Student: The target is a polymerase nucleotidyl transferase domain-containing protein, with this sequence: MPDKGLGRKDIEDILHELKAGLRALYGERLVSVILYGSYARGEATDDSDIDVAVVLKGEVAPGREIDRMLDVTTDLSLEHNTLVGVIPVSVDALEKRNSPLLMNLRREGMSL

The binder is a 124-residue nanobody that starts as: QVQLVESGGGLVQAGGSLRLSCAASGFTINLYLMGWYRQAPGKQRELVAAINGFGRTKYGDSVKGRFTISRGNAKNTVYLQMNSLSVEDTAVYYCARASSFSGEFTGPEDMNYWGQGTQVTVSS

Structure prediction before any mutation:
Amino acid sequence: MPDKGLGRKDIEDILHELKAGLRALYGERLVSVILYGSYARGEATDDSDIDVAVVLKGEVAPGREIDRMLDVTTDLSLEHNTLVGVIPVSVDALEKRNSPLLMNLRREGMSL
Amino acid sequence: QVQLVESGGGLVQAGGSLRLSCAASGFTINLYLMGWYRQAPGKQRELVAAINGFGRTKYGDSVKGRFTISRGNAKNTVYLQMNSLSVEDTAVYYCARASSFSGEFTGPEDMNYWGQGTQVTVSS
């Protein structure tokens, strides 16, 4: 069988662990984790990262949010031997703004 | 624009089965929690079943084991298979989409788009 990366169940398990770790950091500010990218499109390979948007209430300062999440994402990536790449987005941005990333999330995103 | 259109309701004998469909347009069902809710006369609208973008499901206690929510991503449609129906299942059934991108909250107050409803009547 060709190598196509992790299966959907494996991705879901990883994202569930991510969501639990982020819930501990953010509480009710955490709204959702959304899978996007090659895994969401069914195009992943062994070289593919797991691309995740982390949806947060309120203002999002991307650098600060990534720093805050770093221990969770690093531990998860090492545990599963794959890069879990996160990008924080605000609820307001996902609802209203039209960057290429946000349009892709609305089109292909899979919310957990 | 966001639309949810239910179909498949009707009259059925107790012990029978029905399958409801909810065709969604204006959005991709994987991005949102989707659910089926029902309202009998004189009662409040209650959760029947919900499904998130990864296929995780939640059921109301009275329907566990008898009803199955699923989705067809190619048709952008959510389904409710209802087996072993009883008179207590008589209600208007509504399809709904969550108000936010969260997949966690399944209460009727967390939904902001609703279909028109389809009547299910179970006769003894």
């Amino acid at each position: 069988m060709p190598d196509k990366g992790l299966g959907r169940k494996d991705i879901e398990d990883i994202l569930h662990e991510l969501k639990a770790g982020l819930r501990a950091l953010y509480g009710e500010r955490l709204v959702s984790v959304i899978l996007y990218g090659s895994y969401a499109r069914g195009e992943a390979t062994d070289d593919s990262d797991i691309d995740v948007a982390v949806v947060l209430k309120g203002e999002v300062a991307p650098g600060r949010e990534i720093d805050r999440m770093l221990d969770v994402t690093t531990d998860l990536s090492l545990e599963h031997n794959t890069l879990v790449g996160v990008i924080p987005v605000s609820v307001d941005a996902l609802e209203k703004r039209n960057s290429p990333l946000l349009m892709n999330l609305r089109r292909e995103g899979m919310s957990l | 624009q966001v639309q949810l259109v239910e179909s498949g309701g009707g009259l059925v004998q107790a012990g029978g089965s029905l399958r409801l469909s909810c065709a969604a347009s204006g959005f991709t069902i994987n991005l949102y929690l989707m659910g089926w809710y029902r309202q009998a006369p004189g009662k409040q609208r209650e959760l029947v079943a919900a499904i998130n973008g990864f296929g995780r499901t939640k059921y109301g206690d009275s329907v566990k084991g008898r009803f199955t929510i699923s989705r067809g991503n190619a048709k952008n449609t959510v389904y409710l298979q209802m087996n072993s129906l009883s008179v207590e299942d008589t209600a208007v059934y509504y399809c709904a989409r969550a108000s936010s991108f969260s997949g966690e909250f399944t209460g009727p107050e967390d939904m902001n788009y609703w279909g028109q409803g389809t009547q299910v009547t179970v006769s003894s």

Where do they meet?

Tutor: The nanobody covers the target's C-terminal strand, M110 to L112, and nearby helices and strands. Numbering each chain sequentially, without an antibody scheme, the binder contributes N30 and L31 from CDR1, G53, F54 and R56 from CDR2, and F101 and E104 from CDR3. All structures and binding outcomes here are computed, not measured.

Student: Each mutant is compared with the working design, the best so far. What does G53F do?

Tutor: It ranks far worse. The binder's G53 forms a backbone-to-backbone hydrogen bond with target S111, whereas the mutant cannot be placed reliably. Such a close approach of backbones probably leaves no room for a ring.

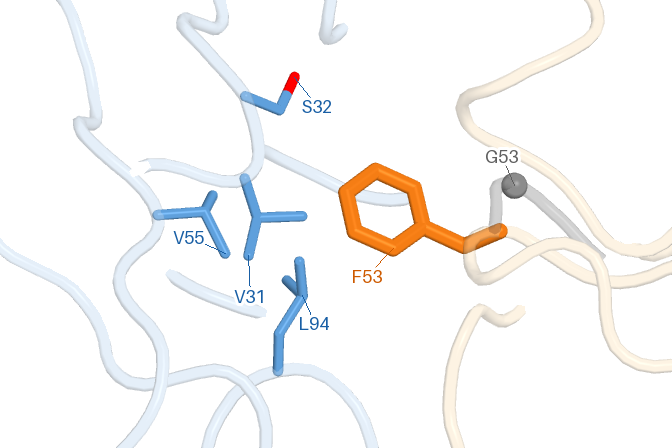
G53F near target V31, S32, V55 and L94, with the old binder overlaid on the new pose, the old side chain gray, the new one orange and target residues blue. Each close-up shows one of several predicted models, with close polar atoms joined by dashes; the discussion ignores those that don't recur across predictions.

Student: What about N30D, in CDR1?

Tutor: It is predicted to bind far more weakly. N30 also pairs its backbone with target S111, and with aspartate the binding pose becomes uncertain. The two side chains are similar in shape, so the new charge or the lost amide donor may be responsible.

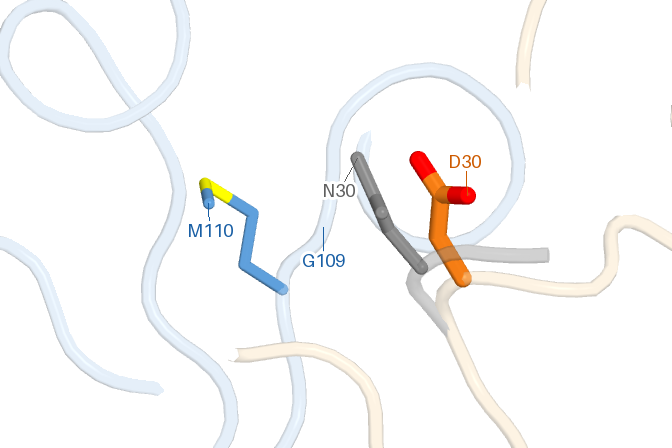
N30D beside target G109 and M110.

Student: How does E104L fare?

Tutor: This mutant ranks far worse. The CDR3 glutamate forms salt bridges with K19 and R23 on a target helix. Leucine cannot pair with either positive charge, which may be why no dependable complex emerges.

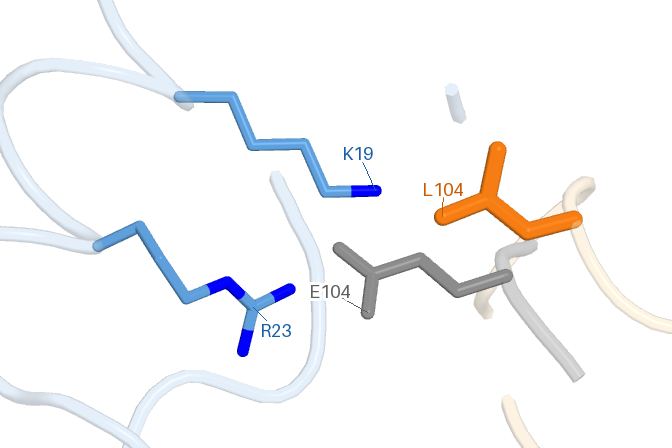
E104L with target K19 and R23.

Student: And S100G, in the same loop?

Tutor: The ranking is about the same, so the working design keeps serine. Both residues only graze target V31. Elsewhere, binder F101 loses contact with target E95, and binder E104 its salt bridge to R23, at no evident net cost.

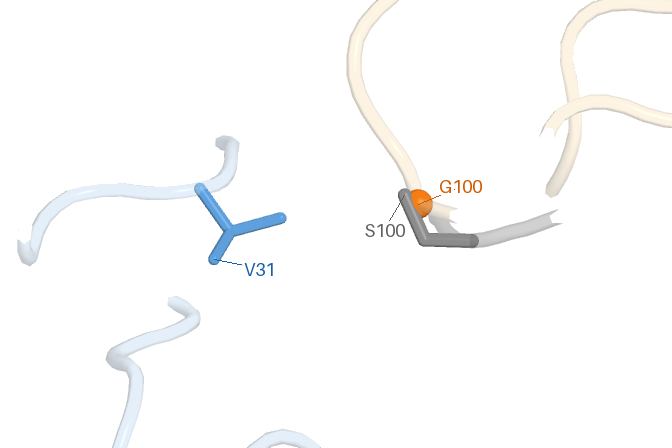
S100G next to target V31.

Student: What happens with L31Q?

Tutor: Predicted binding is weaker. The CDR1 leucine rests against target I34, R106 and G109, while the glutamine mutant has no trustworthy pose. A polar amide probably suits that partly hydrophobic patch poorly.

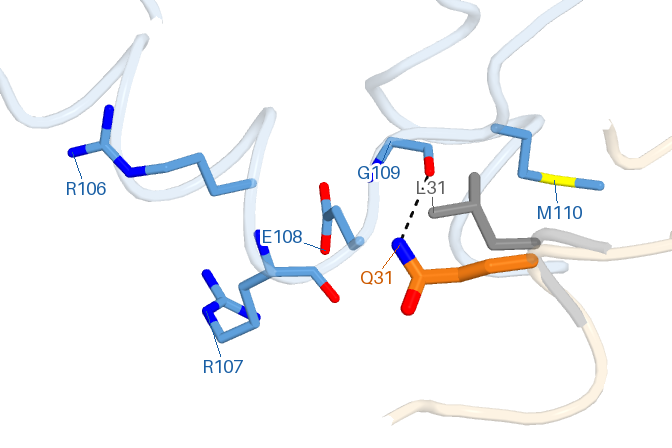
L31Q near target R106 through M110, with the old binder overlaid on the new pose.

Student: What does R56S do in CDR2?

Tutor: It is predicted to bind more tightly and becomes the working design. Arginine forms a salt bridge with target E12, but also lies near the positive target K9. Serine hydrogen-bonds to E12 without carrying a charge, so relief from repulsion plausibly outweighs the lost salt bridge.

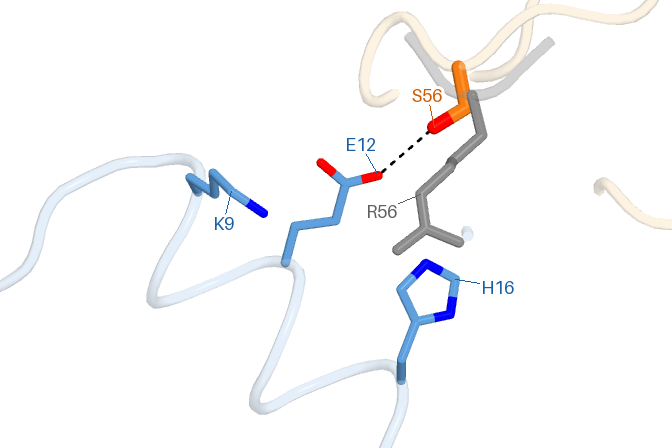
R56S with target K9, E12 and H16.

Student: With S56 in place, how does F101M compare?

Tutor: It ranks worse. The CDR3 phenylalanine lies against L94 and E95 on a target helix. Methionine keeps L94 and the backbone hydrogen bond to target S111 but loses E95, and several contacts shift elsewhere. A flexible chain may cover this surface less well than a flat ring.

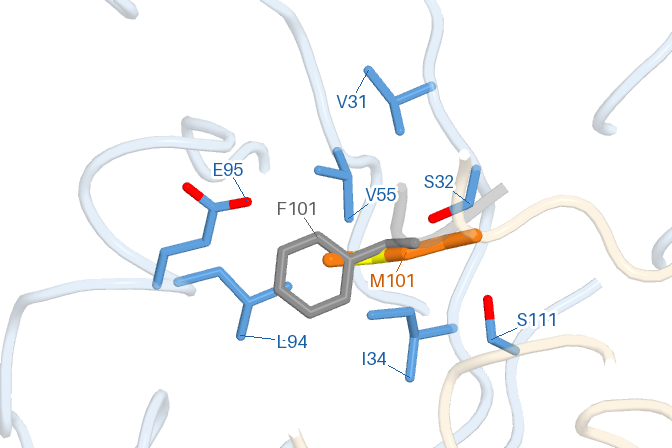
F101M with target residues including L94, E95 and S111.

Student: And N52D?

Tutor: The mutant is predicted to bind more weakly. In CDR2, N52 only brushes target S111 and L112, and aspartate makes no lasting contact. Binder T28 and N30 lose contacts with target R107 and M110, respectively, while binder L31 gains L105. The effect may be indirect, since the local contacts explain little.

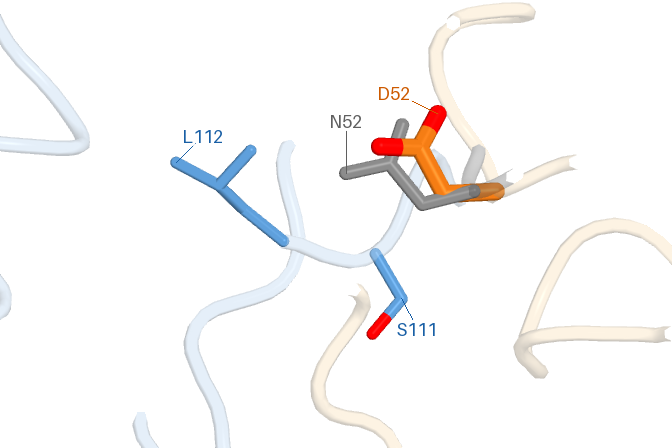
N52D beside target S111 and L112.

Student: What does F101L give?

Tutor: A far worse ranking. Leucine touches target S32, V55 and L94 and keeps the backbone bond to S111, but like methionine it loses E95. Both substitutions suggest that hydrophobicity alone cannot replace the ring, though the contacts do not explain why leucine costs more.

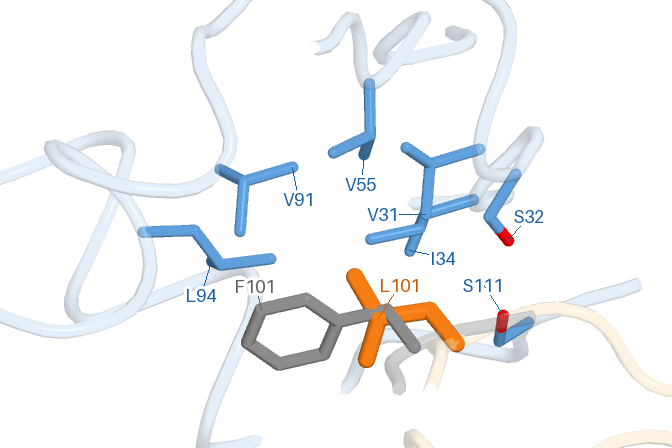
F101L among target residues including S32, V55, L94 and S111.

Student: How about G53W?

Tutor: Predicted binding is far weaker. Where glycine pairs with the backbone of target S111, tryptophan leaves the nanobody without a convincing placement. As with phenylalanine, crowding is the likely cause.

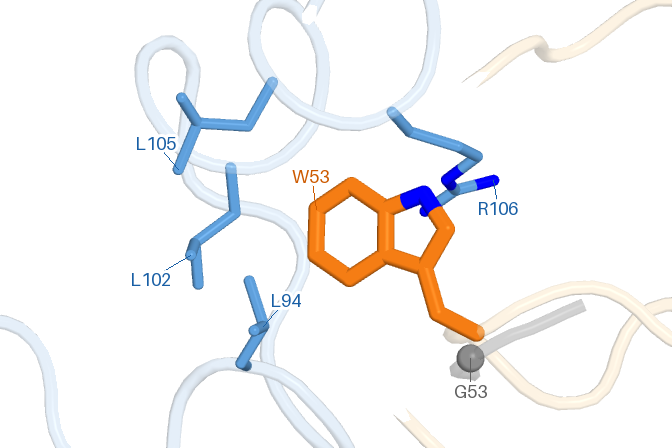
G53W near target L94, L102, L105 and R106, with the old binder overlaid on the new pose.

Student: What follows from S102G, in CDR3?

Tutor: It ranks better and joins R56S in the working design. Serine touches target V31 and hydrogen-bonds to its backbone. Glycine instead makes a backbone hydrogen bond to target S111, while binder F101 gives up its own. CDR1 also adjusts, gaining contacts with target L105, R106 and G109 and losing those with R107 and M110. Glycine's flexibility may let the loop settle more comfortably against the strand.

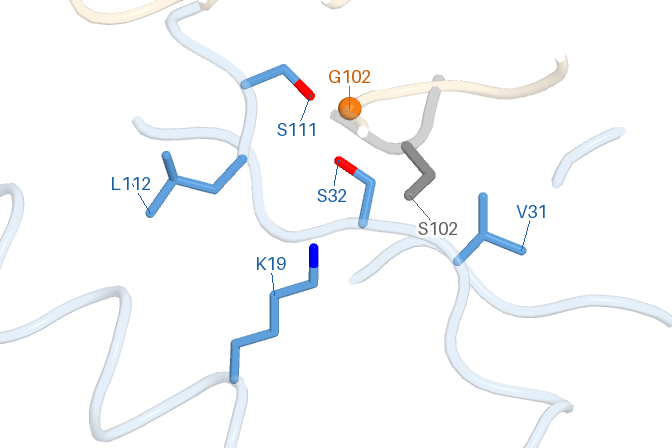
S102G with target K19, V31, S32, S111 and L112.

Student: On that background, what does N30I do?

Tutor: It is predicted to bind far more weakly. N30 now hydrogen-bonds to the backbone of target R106 and G109, and the isoleucine mutant has no reliable pose. Neither isoleucine nor aspartate has a side-chain hydrogen bond donor, which points to a need for the amide.

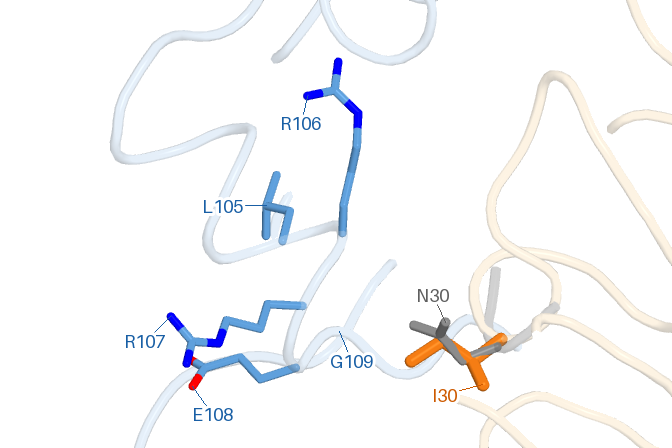
N30I beside target L105 through G109.

Student: Where does N52Y rank?

Tutor: Far worse. In the working design, N52 hydrogen-bonds to target E12. Tyrosine finds no stable partner, binder G53 loses its backbone bond to target S111, and binder L31 loses L105. Taken with N52D, this suggests that the position needs a small, neutral, polar residue.

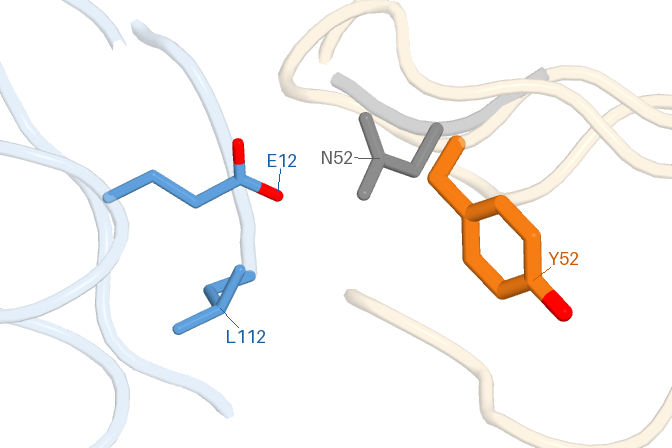
N52Y with target E12 and L112.

Student: And G53F, now that R56S and S102G are present?

Tutor: Again it ranks far worse. Glycine still pairs with target S111, and the mutant's placement is again uncertain. The two retained substitutions apparently create no room here.

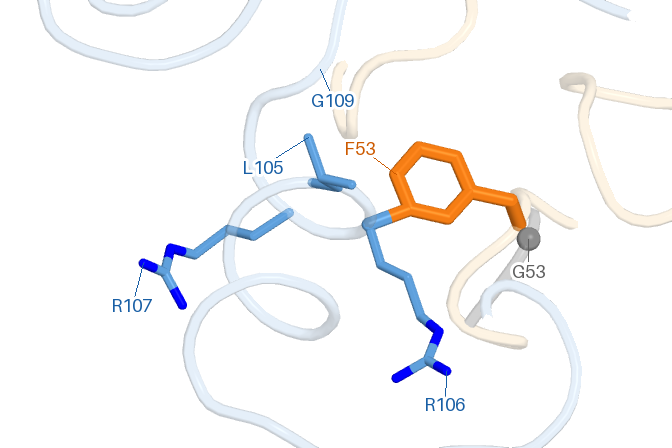
G53F near target L105, R106, R107 and G109, with the old binder overlaid on the new pose.

Student: What is the effect of L31I?

Tutor: Binding is predicted to be far weaker. Leucine nestles among target I34, L105, R106, G109 and S111. Isoleucine keeps the backbone bond to S111 but lies against only R106 and G109, and binder N52 loses its bond to target E12. Branching nearer the backbone probably spoils the fit. Together with glutamine, it suggests that shape and hydrophobicity both matter.

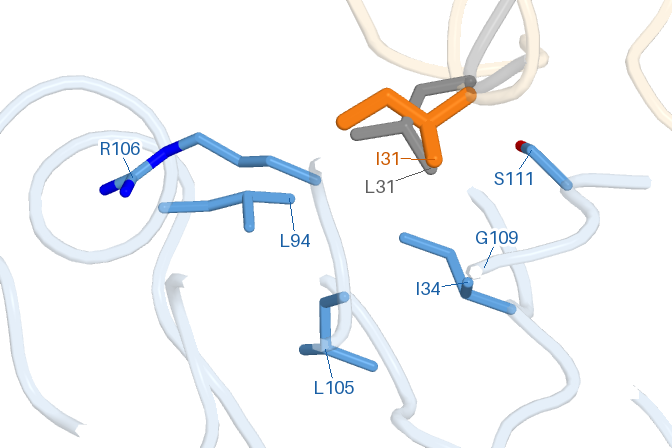
L31I with target I34, L94, L105, R106, G109 and S111.

Student: How does F54T compare?

Tutor: It ranks far worse. The CDR2 ring sits between R8, E12 and L15 on a target helix and L35, M110, S111 and L112 on its strands. Threonine is probably too small and polar to fill that space, and no credible pose results.

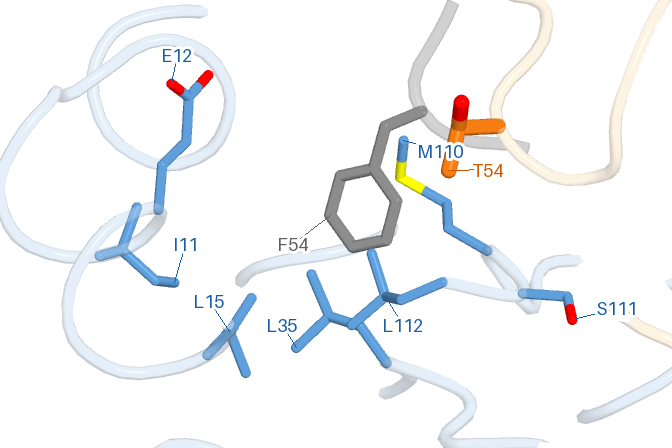
F54T among target I11, E12, L15, L35 and M110 through L112.

Student: What about T28S, in CDR1?

Tutor: This mutant is predicted to bind more tightly, and the substitution is carried forward. Both residues touch target R106 and hydrogen-bond to its backbone, so the local contacts do not explain the gain. Binder F54 newly reaches target I11, perhaps because removing a methyl group lets the nanobody sit a little differently.

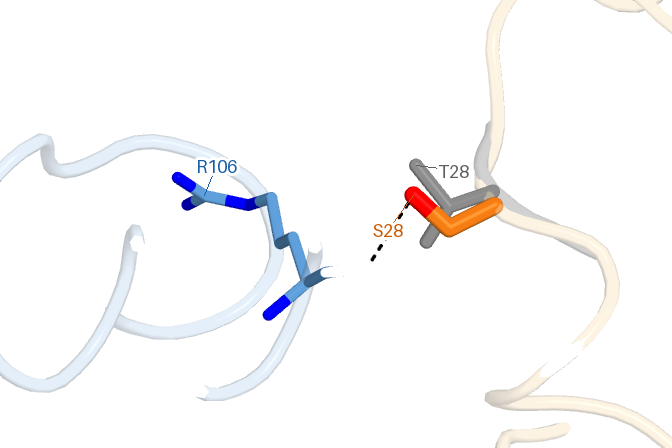
T28S beside target R106.

Student: And F54I?

Tutor: It ranks worse. Isoleucine retains target E12, L15, M110 and L112 and makes a backbone hydrogen bond to R8, but loses the packing against R8, I11, L35 and S111. Binder N30 also loses its bonds to target R106 and G109. Like threonine, isoleucine seems too small to replace the ring.

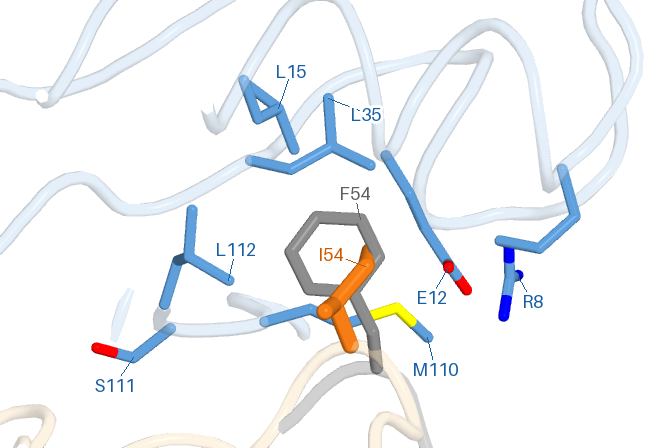
F54I among target R8, E12, L15, L35 and M110 through L112.

Student: Which design ranks best overall?

Tutor: The one carrying T28S, R56S and S102G. It ranks far better than the start, and its interface is predicted with confidence. Its sequence is: QVQLVESGGGLVQAGGSLRLSCAASGFSINLYLMGWYRQAPGKQRELVAAINGFGSTKYGDSVKGRFTISRGNAKNTVYLQMNSLSVEDTAVYYCARASSFGGEFTGPEDMNYWGQGTQVTVSS

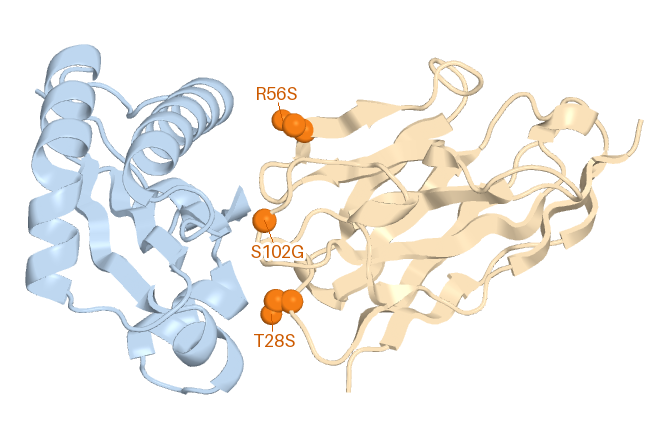
The final complex, with the target pale blue, the binder pale orange and the T28S, R56S and S102G positions as orange spheres.

Student: So what does this target want from a binder?

Tutor: The predictions favor backbone hydrogen bonds to target S111, here from binder N30, L31, G53 and G102, surrounded by well-fitted hydrophobic side chains. Those are phenylalanine at binder position 54 between the target's helix and strands, leucine at 31 against target I34 and L105, and phenylalanine at 101 over target L94 and E95.

Among the binder's polar positions, they favor serine at 28 and asparagine at 30 for the target backbone around R106 and G109, neutral asparagine at 52 and serine at 56 for target E12, and glutamate at 104 for target K19 and R23.

They disfavor bulky rings at binder positions 52 and 53, aspartate at 30 or 52, arginine at 56 near target K9, and hydrophobic replacements at 30 or 104. They also argue against a polar or beta-branched residue at 31, and against trading either phenylalanine for a smaller, nonaromatic side chain.